The binder covers a patch of β-strands on the Immunity MXAN-0049 protein domain-containing protein from Paenibacillus, together with the loop leading into one of them. The surface mixes hydrophobic side chains with polar ones, including glutamines. The 81-residue minibinder lays its second helix across the strands and pairs its first strand with the loop's backbone.

Target sequence: MEYYILAQDERITEFEEPAGIAKSVDQRLLRDEEGRAALEHTILQFYTQGKGEYIEFIQRPIPLVSDALKAIFERYQPNVYYKLVVLADVKAMKQSLYWIAVPETVNSLSEESEWNRSDTLKRPVLEPNRLGHYKIFRIAERLEDFIVVDLDVAESILRYGLKGITLKKIDVRGM

Starting design: MSVEEMEKVVREIYNKVKKKYTKALDVIAEVFSLVMLAADENGFDVRLEFYEDSGILVVKVESEETGEKAKLIFDLTGFRR

Backbone model:
Amino acid sequence: MEYYILAQDERITEFEEPAGIAKSVDQRLLRDEEGRAALEHTILQFYTQGKGEYIEFIQRPIPLVSDALKAIFERYQPNVYYKLVVLADVKAMKQSLYWIAVPETVNSLSEESEWNRSDTLKRPVLEPNRLGHYKIFRIAERLEDFIVVDLDVAESILRYGLKGITLKKIDVRGM
Amino acid sequence: MSVEEMEKVVREIYNKVKKKYTKALDVIAEVFSLVMLAADENGFDVRLEFYEDSGILVVKVESEETGEKAKLIFDLTGFRR
Repeated sequence: MEYYILAQDERITEFEEPAGIAKSVDQRLLRDEEGRAALEHTILQFYTQGKGEYIEFIQRPIPLVSDALKAIFERYQPNVYYKLVVLADVKAMKQSLYWIAVPETVNSLSEESEWNRSDTLKRPVLEPNRLGHYKIFRIAERLEDFIVVDLDVAESILRYGLKGITLKKIDVRGM
Repeated sequence: MSVEEMEKVVREIYNKVKKKYTKALDVIAEVFSLVMLAADENGFDVRLEFYEDSGILVVKVESEETGEKAKLIFDLTGFRR
């Protein structure tokens, strides 16, 4: 099985960029079970001032997926946490719908992975014995926090032509 | 502005927005944006909740000046998901 980092397409520089979070919610609360319970059913809002294009994946400040990307995720992976977000452009009186997506964190990096001195990944190498049956999972280690998808999910993303996504192949130990 | 006047504003927003869309999530997104704008202009705190299982949208408003609160409930089961 092949695996890919799900990343925002950095070649698209003008997009609906989030510019902070509404005062009603501290986004840190989405990082653990207590925070998620506290925000159950709550709708979040971020602001945008951009004239940018709509893209299906926004990586910062927290991963946001479009409704179409969420539908793909749901088809392939149970137990991904989603939180509804409205991205509002107040000047233009326009809004877009996104979801925060938080897949299960898997201890998936092998000892062959290479790290920079800055605690960022130089070369991720997956440990196949720890991947289980996950098709979508999160790596959250040191300063790295990103989503990994398998080939089935990656092909679905490409088939539907979702805009603003880059898929970066990850090495798997012993392959 | 009284909390009762704010309730009327929220209902007017919902009634206009519900006519524009067939999908529940599109209604929610525009209602949220317009309610937040109205709340900011009139000194209210706002919280929106969506109960996916029941299709219920809840809008909670609280006056910053008086602390008066209101809760509005909208049934979105007639919209596509």

All structures and binding effects here are computed rather than measured, so they may be mistaken.

The first candidate is F32D, on the binder's second helix, where phenylalanine rests against target I43, L44, Q45 and V86. The substitution is computed to be favorable, and this becomes the working design. Aspartate stays against Q45 and V86 and adds hydrogen bonding to Q45, while binder M36 reaches target Y47. Either the polar contact or the reduced bulk could be responsible.

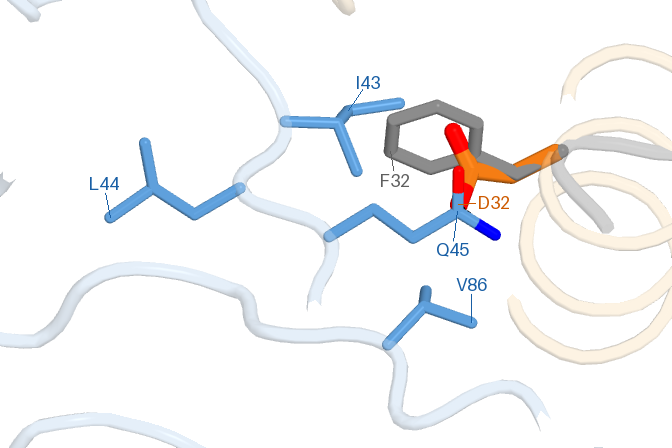
F32D beside target I43, L44, Q45 and V86, with the old side chain gray, the new one orange and target residues blue. Only one of the repeated predictions is pictured each time, with dashes for its possible hydrogen bonds; some don't hold up in repeat predictions, and the text doesn't count them.

On the binder's first strand, R47P replaces an arginine that lies against target T42 and hydrogen-bonds to it. This candidate is predicted to bind far worse. No reliable bound arrangement emerges. Proline lacks a backbone NH and restricts the chain's shape, so it probably distorts the pairing strand as well as removing the arginine's contacts.

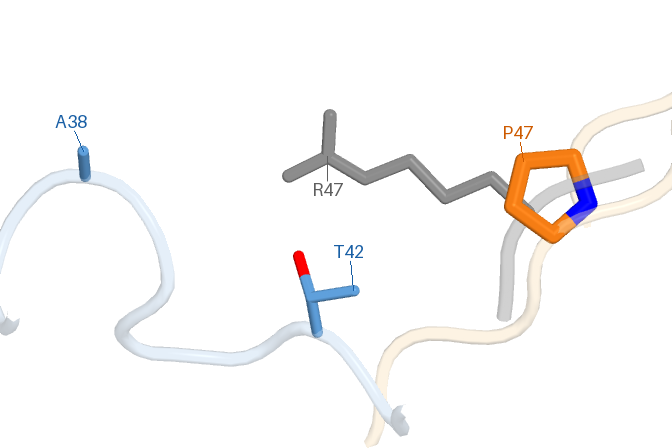
R47P laid onto the earlier design's pose, with target A38 and T42.

F50W changes a residue that touches target I43 and shares a backbone hydrogen bond with target H41. Predicted binding is better, and the tryptophan is carried forward. Both contacts persist, so they do not explain the gain, though the larger ring may cover the hydrophobic surface around I43 more fully.

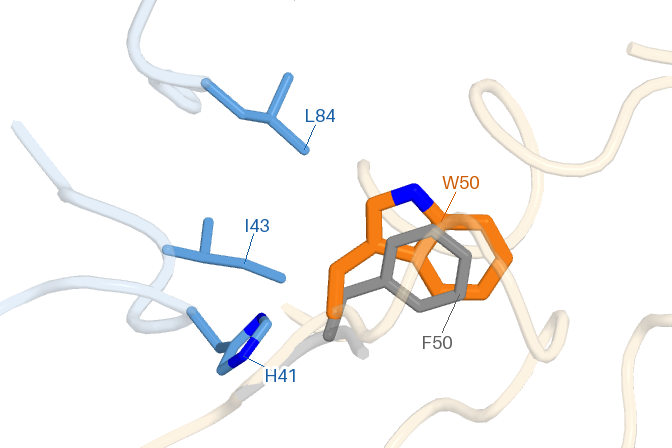
F50W with target H41, I43 and L84.

M36S shortens a helix residue that leans on target Q45. The computed effect is strongly unfavorable, and the binder can no longer be placed with confidence. Serine is probably too short and polar to cover the surface that methionine does.

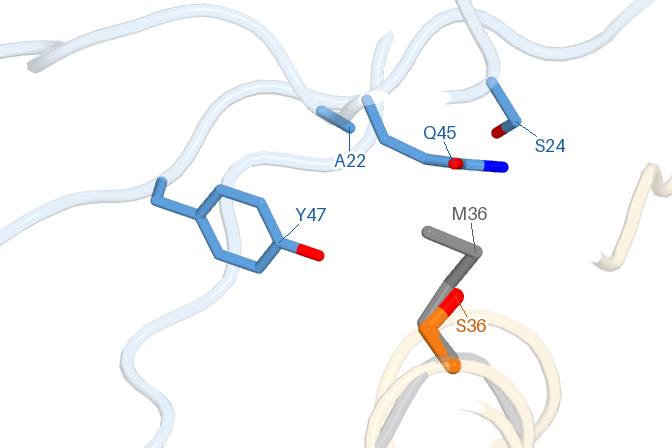
M36S laid onto the earlier design's pose, with target A22, S24, Q45 and Y47.

W50Y puts tyrosine in place of the tryptophan beside target H41 and I43. It is predicted to bind worse, so tryptophan stays. The backbone bond and the I43 contact both survive, which suggests that the ring's size or fit makes the difference.

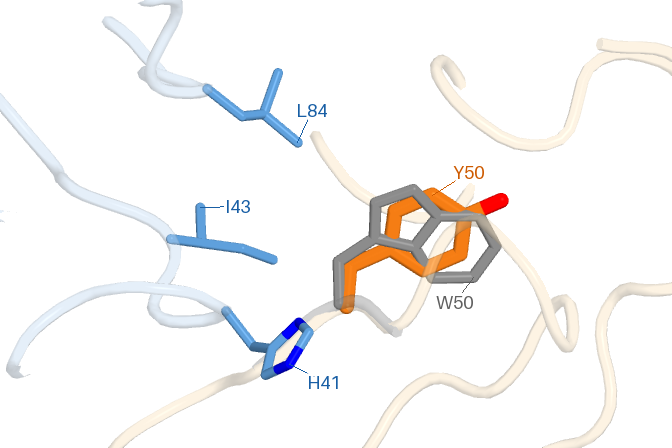
W50Y with target H41, I43 and L84.

W50T exchanges that same tryptophan, still against target H41 and I43, for a small branched residue. This substitution is computed to be highly unfavorable, and there is no trustworthy complex to inspect. Threonine generally suits strands, so the missing aromatic surface is the likelier cause.

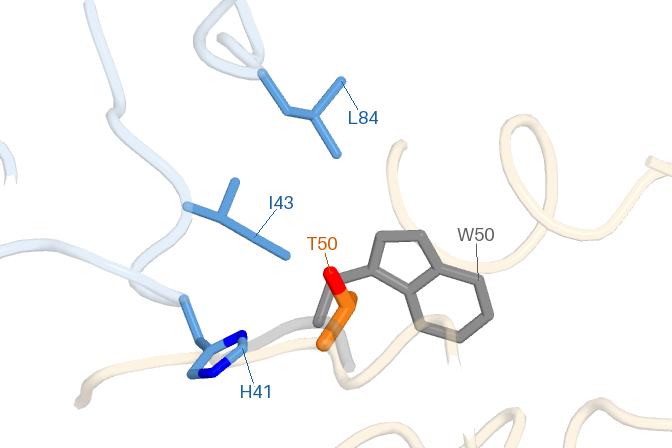
W50T laid onto the earlier design's pose, with target H41, I43 and L84.

V46R alters a valine on the binder's first strand that has no consistent contact with the target. The candidate is predicted to bind better and becomes the working design. Arginine only grazes target Q45 and Y47, but binder A29 now meets target L97, and binder M36 meets target F46. The benefit may be indirect, through the way the helix settles.

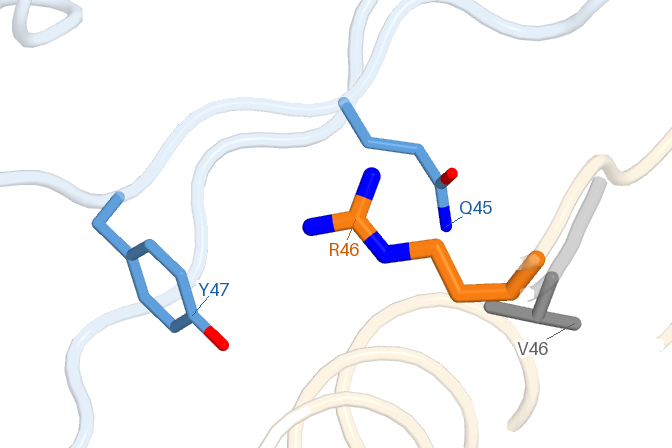
V46R with target Q45 and Y47.

On the binder's second strand, L57I swaps a leucine that brushes target I43 for its isomer. The change is computed to be unfavorable. Isoleucine makes no lasting target contact, although binder D32 gains a hydrogen bond from its backbone to target Q45. Branching nearer the backbone may cost reach or disturb the binder's own packing.

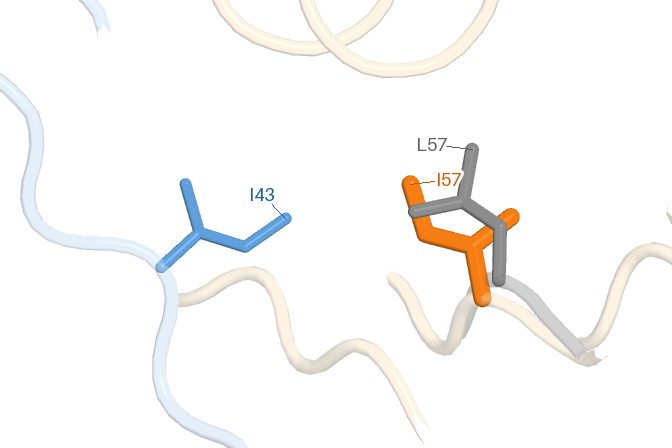
L57I with target I43.

R46K keeps the positive charge on the residue skimming target Q45 and Y47. Binding is predicted to be much worse. Yet lysine lies against Q45, binder A29 gains target V86, and binder D40 gains target Y47, so the contacts do not account for the drop. With valine also ranking below arginine, something about the broad guanidinium group may matter beyond its charge.

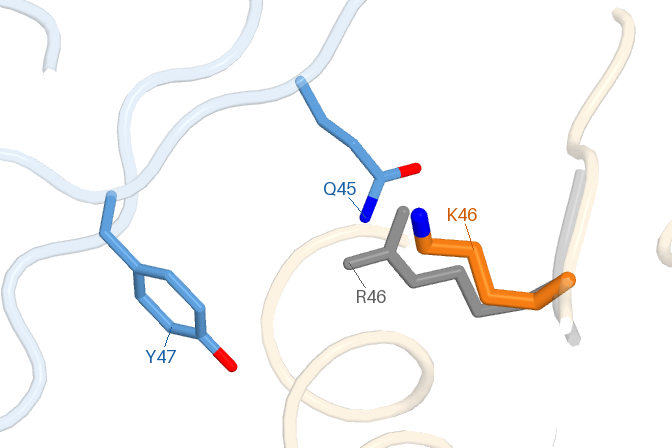
R46K with target Q45 and Y47.

Back on the helix, S33N enlarges a serine that sits against target A88 and Q95 and hydrogen-bonds to the latter. The result is computed to be strongly unfavorable. Asparagine still bonds to Q95 and adds a bond to the backbone of target K94, but it leaves A88, and binder M36 loses target F46. The extra bulk may keep the helix from seating closely.

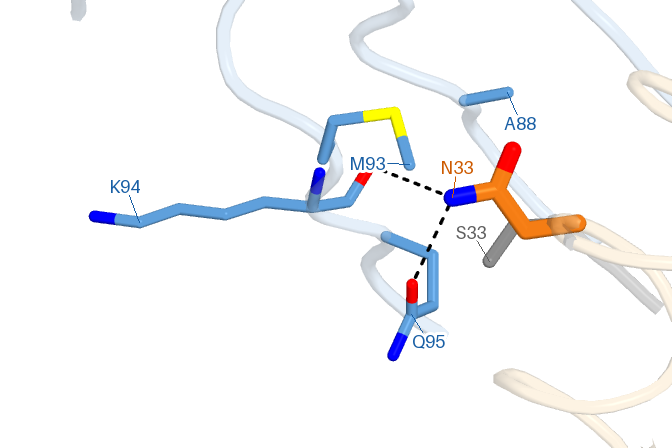
S33N with target A88, M93, K94 and Q95.

D32V replaces the aspartate, which touches target Q45 and V86 and hydrogen-bonds to Q45, with a compact nonpolar residue. Predicted binding is about the same, and the working design keeps aspartate. Valine contacts target I43, Q45 and V86. Binder S33 loses target A88 and its bond to Q95, and binder R47 loses its bond to target T42. Since valine matches aspartate without a polar side chain, the earlier gain over phenylalanine may owe more to size than to hydrogen bonding.

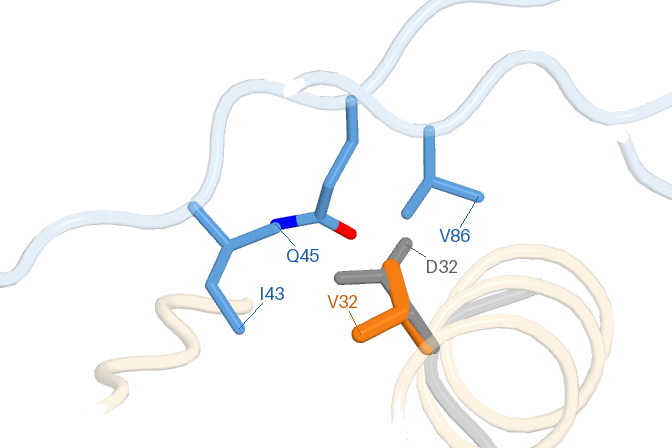
D32V with target I43, Q45 and V86.

Y51H changes the binder ring that rests on target H41. The substitution is computed to be roughly neutral and is not carried forward. Histidine keeps the same contact, suggesting that either flat ring can serve here.

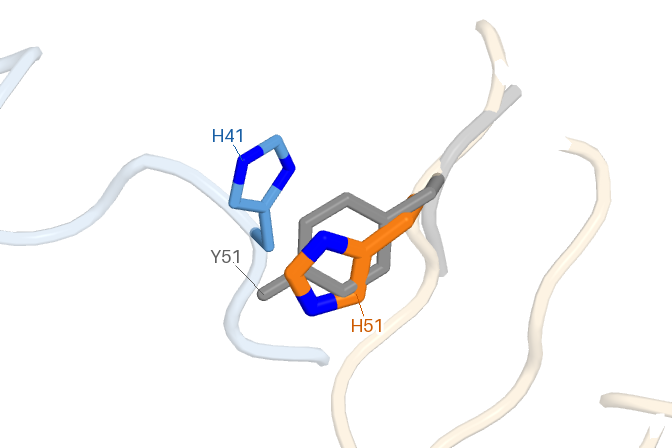
Y51H with target H41.

E30M removes the charge from a helix residue lying against target Q95. This candidate is predicted to bind far worse. Methionine still touches Q95, but binder S33 loses both its packing and its hydrogen bond there. Glutamate may help hold the target glutamine where the serine can reach it.

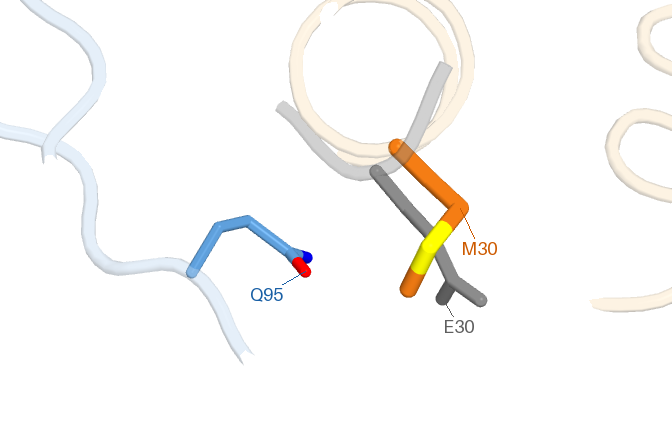
E30M with target Q95.

A29M lengthens a binder alanine that touches target L97. A large unfavorable effect is computed. The binder shifts, with methionine meeting target I43, Q45 and V86 and bonding to Q45 through its backbone. Binder I28, R46 and W50 gain contacts too, but binder L25 leaves target L97 and W99, and binder E30 leaves target Q95. The original arrangement seems to have no room for a long side chain here.

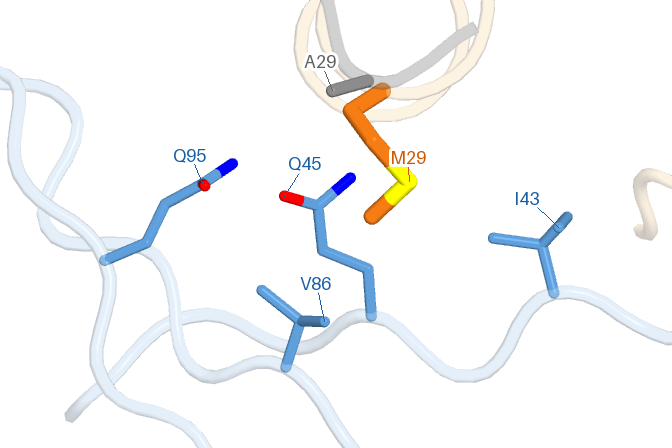
A29M with the old binder laid onto the new pose, showing target I43, Q45, V86 and Q95.

M36Q substitutes a polar side chain of similar length for the methionine, which now spans target Q45, F46 and Y47. It is predicted to bind much worse, and its placement on the target is too uncertain to read contacts from. Taken with M36S, this suggests that length alone is not enough and that the site prefers methionine's nonpolar character.

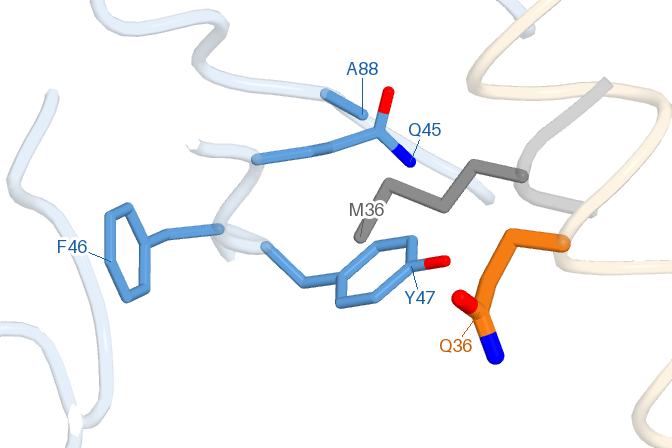
M36Q with target Q45, F46, Y47 and A88.

L37I reshapes a binder leucine in contact with target V90. Computed binding is essentially unchanged, so leucine remains. Isoleucine also reaches V90, and this hydrophobic contact appears to tolerate either branching pattern.

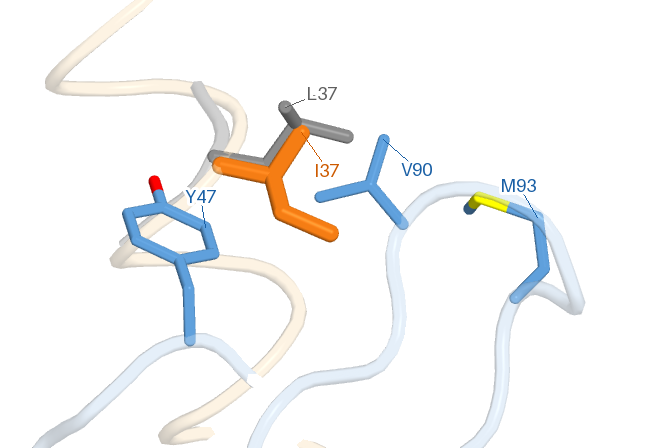
L37I with target Y47, V90 and M93.

The best design of the series is F32D+V46R+F50W, which is predicted to bind far better than the start and has a confidently modelled interface.

Final design: MSVEEMEKVVREIYNKVKKKYTKALDVIAEVDSLVMLAADENGFDRRLEWYEDSGILVVKVESEETGEKAKLIFDLTGFRR

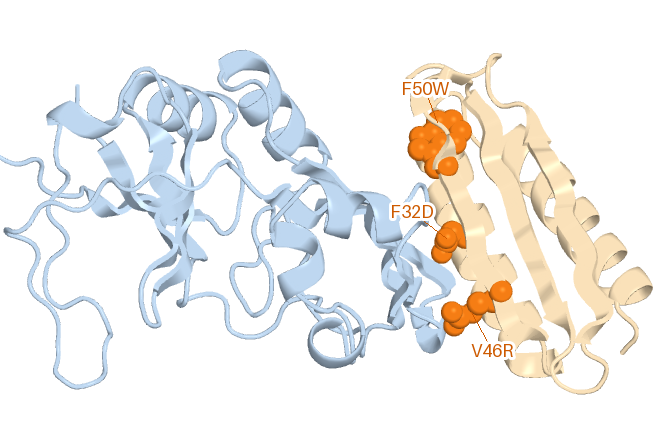
The final complex, with the target pale blue, the binder pale orange and the side chains that differ from the start as orange spheres.

Against this target, the predictions favor a closely seated helix with compact side chains at its center: alanine at binder position 29, aspartate or valine at 32, and serine at 33. Binder E30 and S33 give target Q95 polar partners. Nonpolar residues flank them, with M36 across target Q45, F46 and Y47, and leucine or isoleucine at 37 against target V90. Binder L25 covers target L97 and W99, and binder D40 hydrogen-bonds to target Y47, though neither position is varied here.

The rest of the interface rests on the binder's strand, where L48 and W50 pair backbone to backbone with target I43 and H41. The predictions favor arginine at 46 and 47 and tryptophan at 50, over target I43 and L84, and they accept tyrosine or histidine at 51. They argue against proline at 47, lysine at 46, smaller residues at 50 and isoleucine at nearby 57. On the helix, they disfavor added bulk at 29 or 33, methionine at 30 and polar replacements at 36.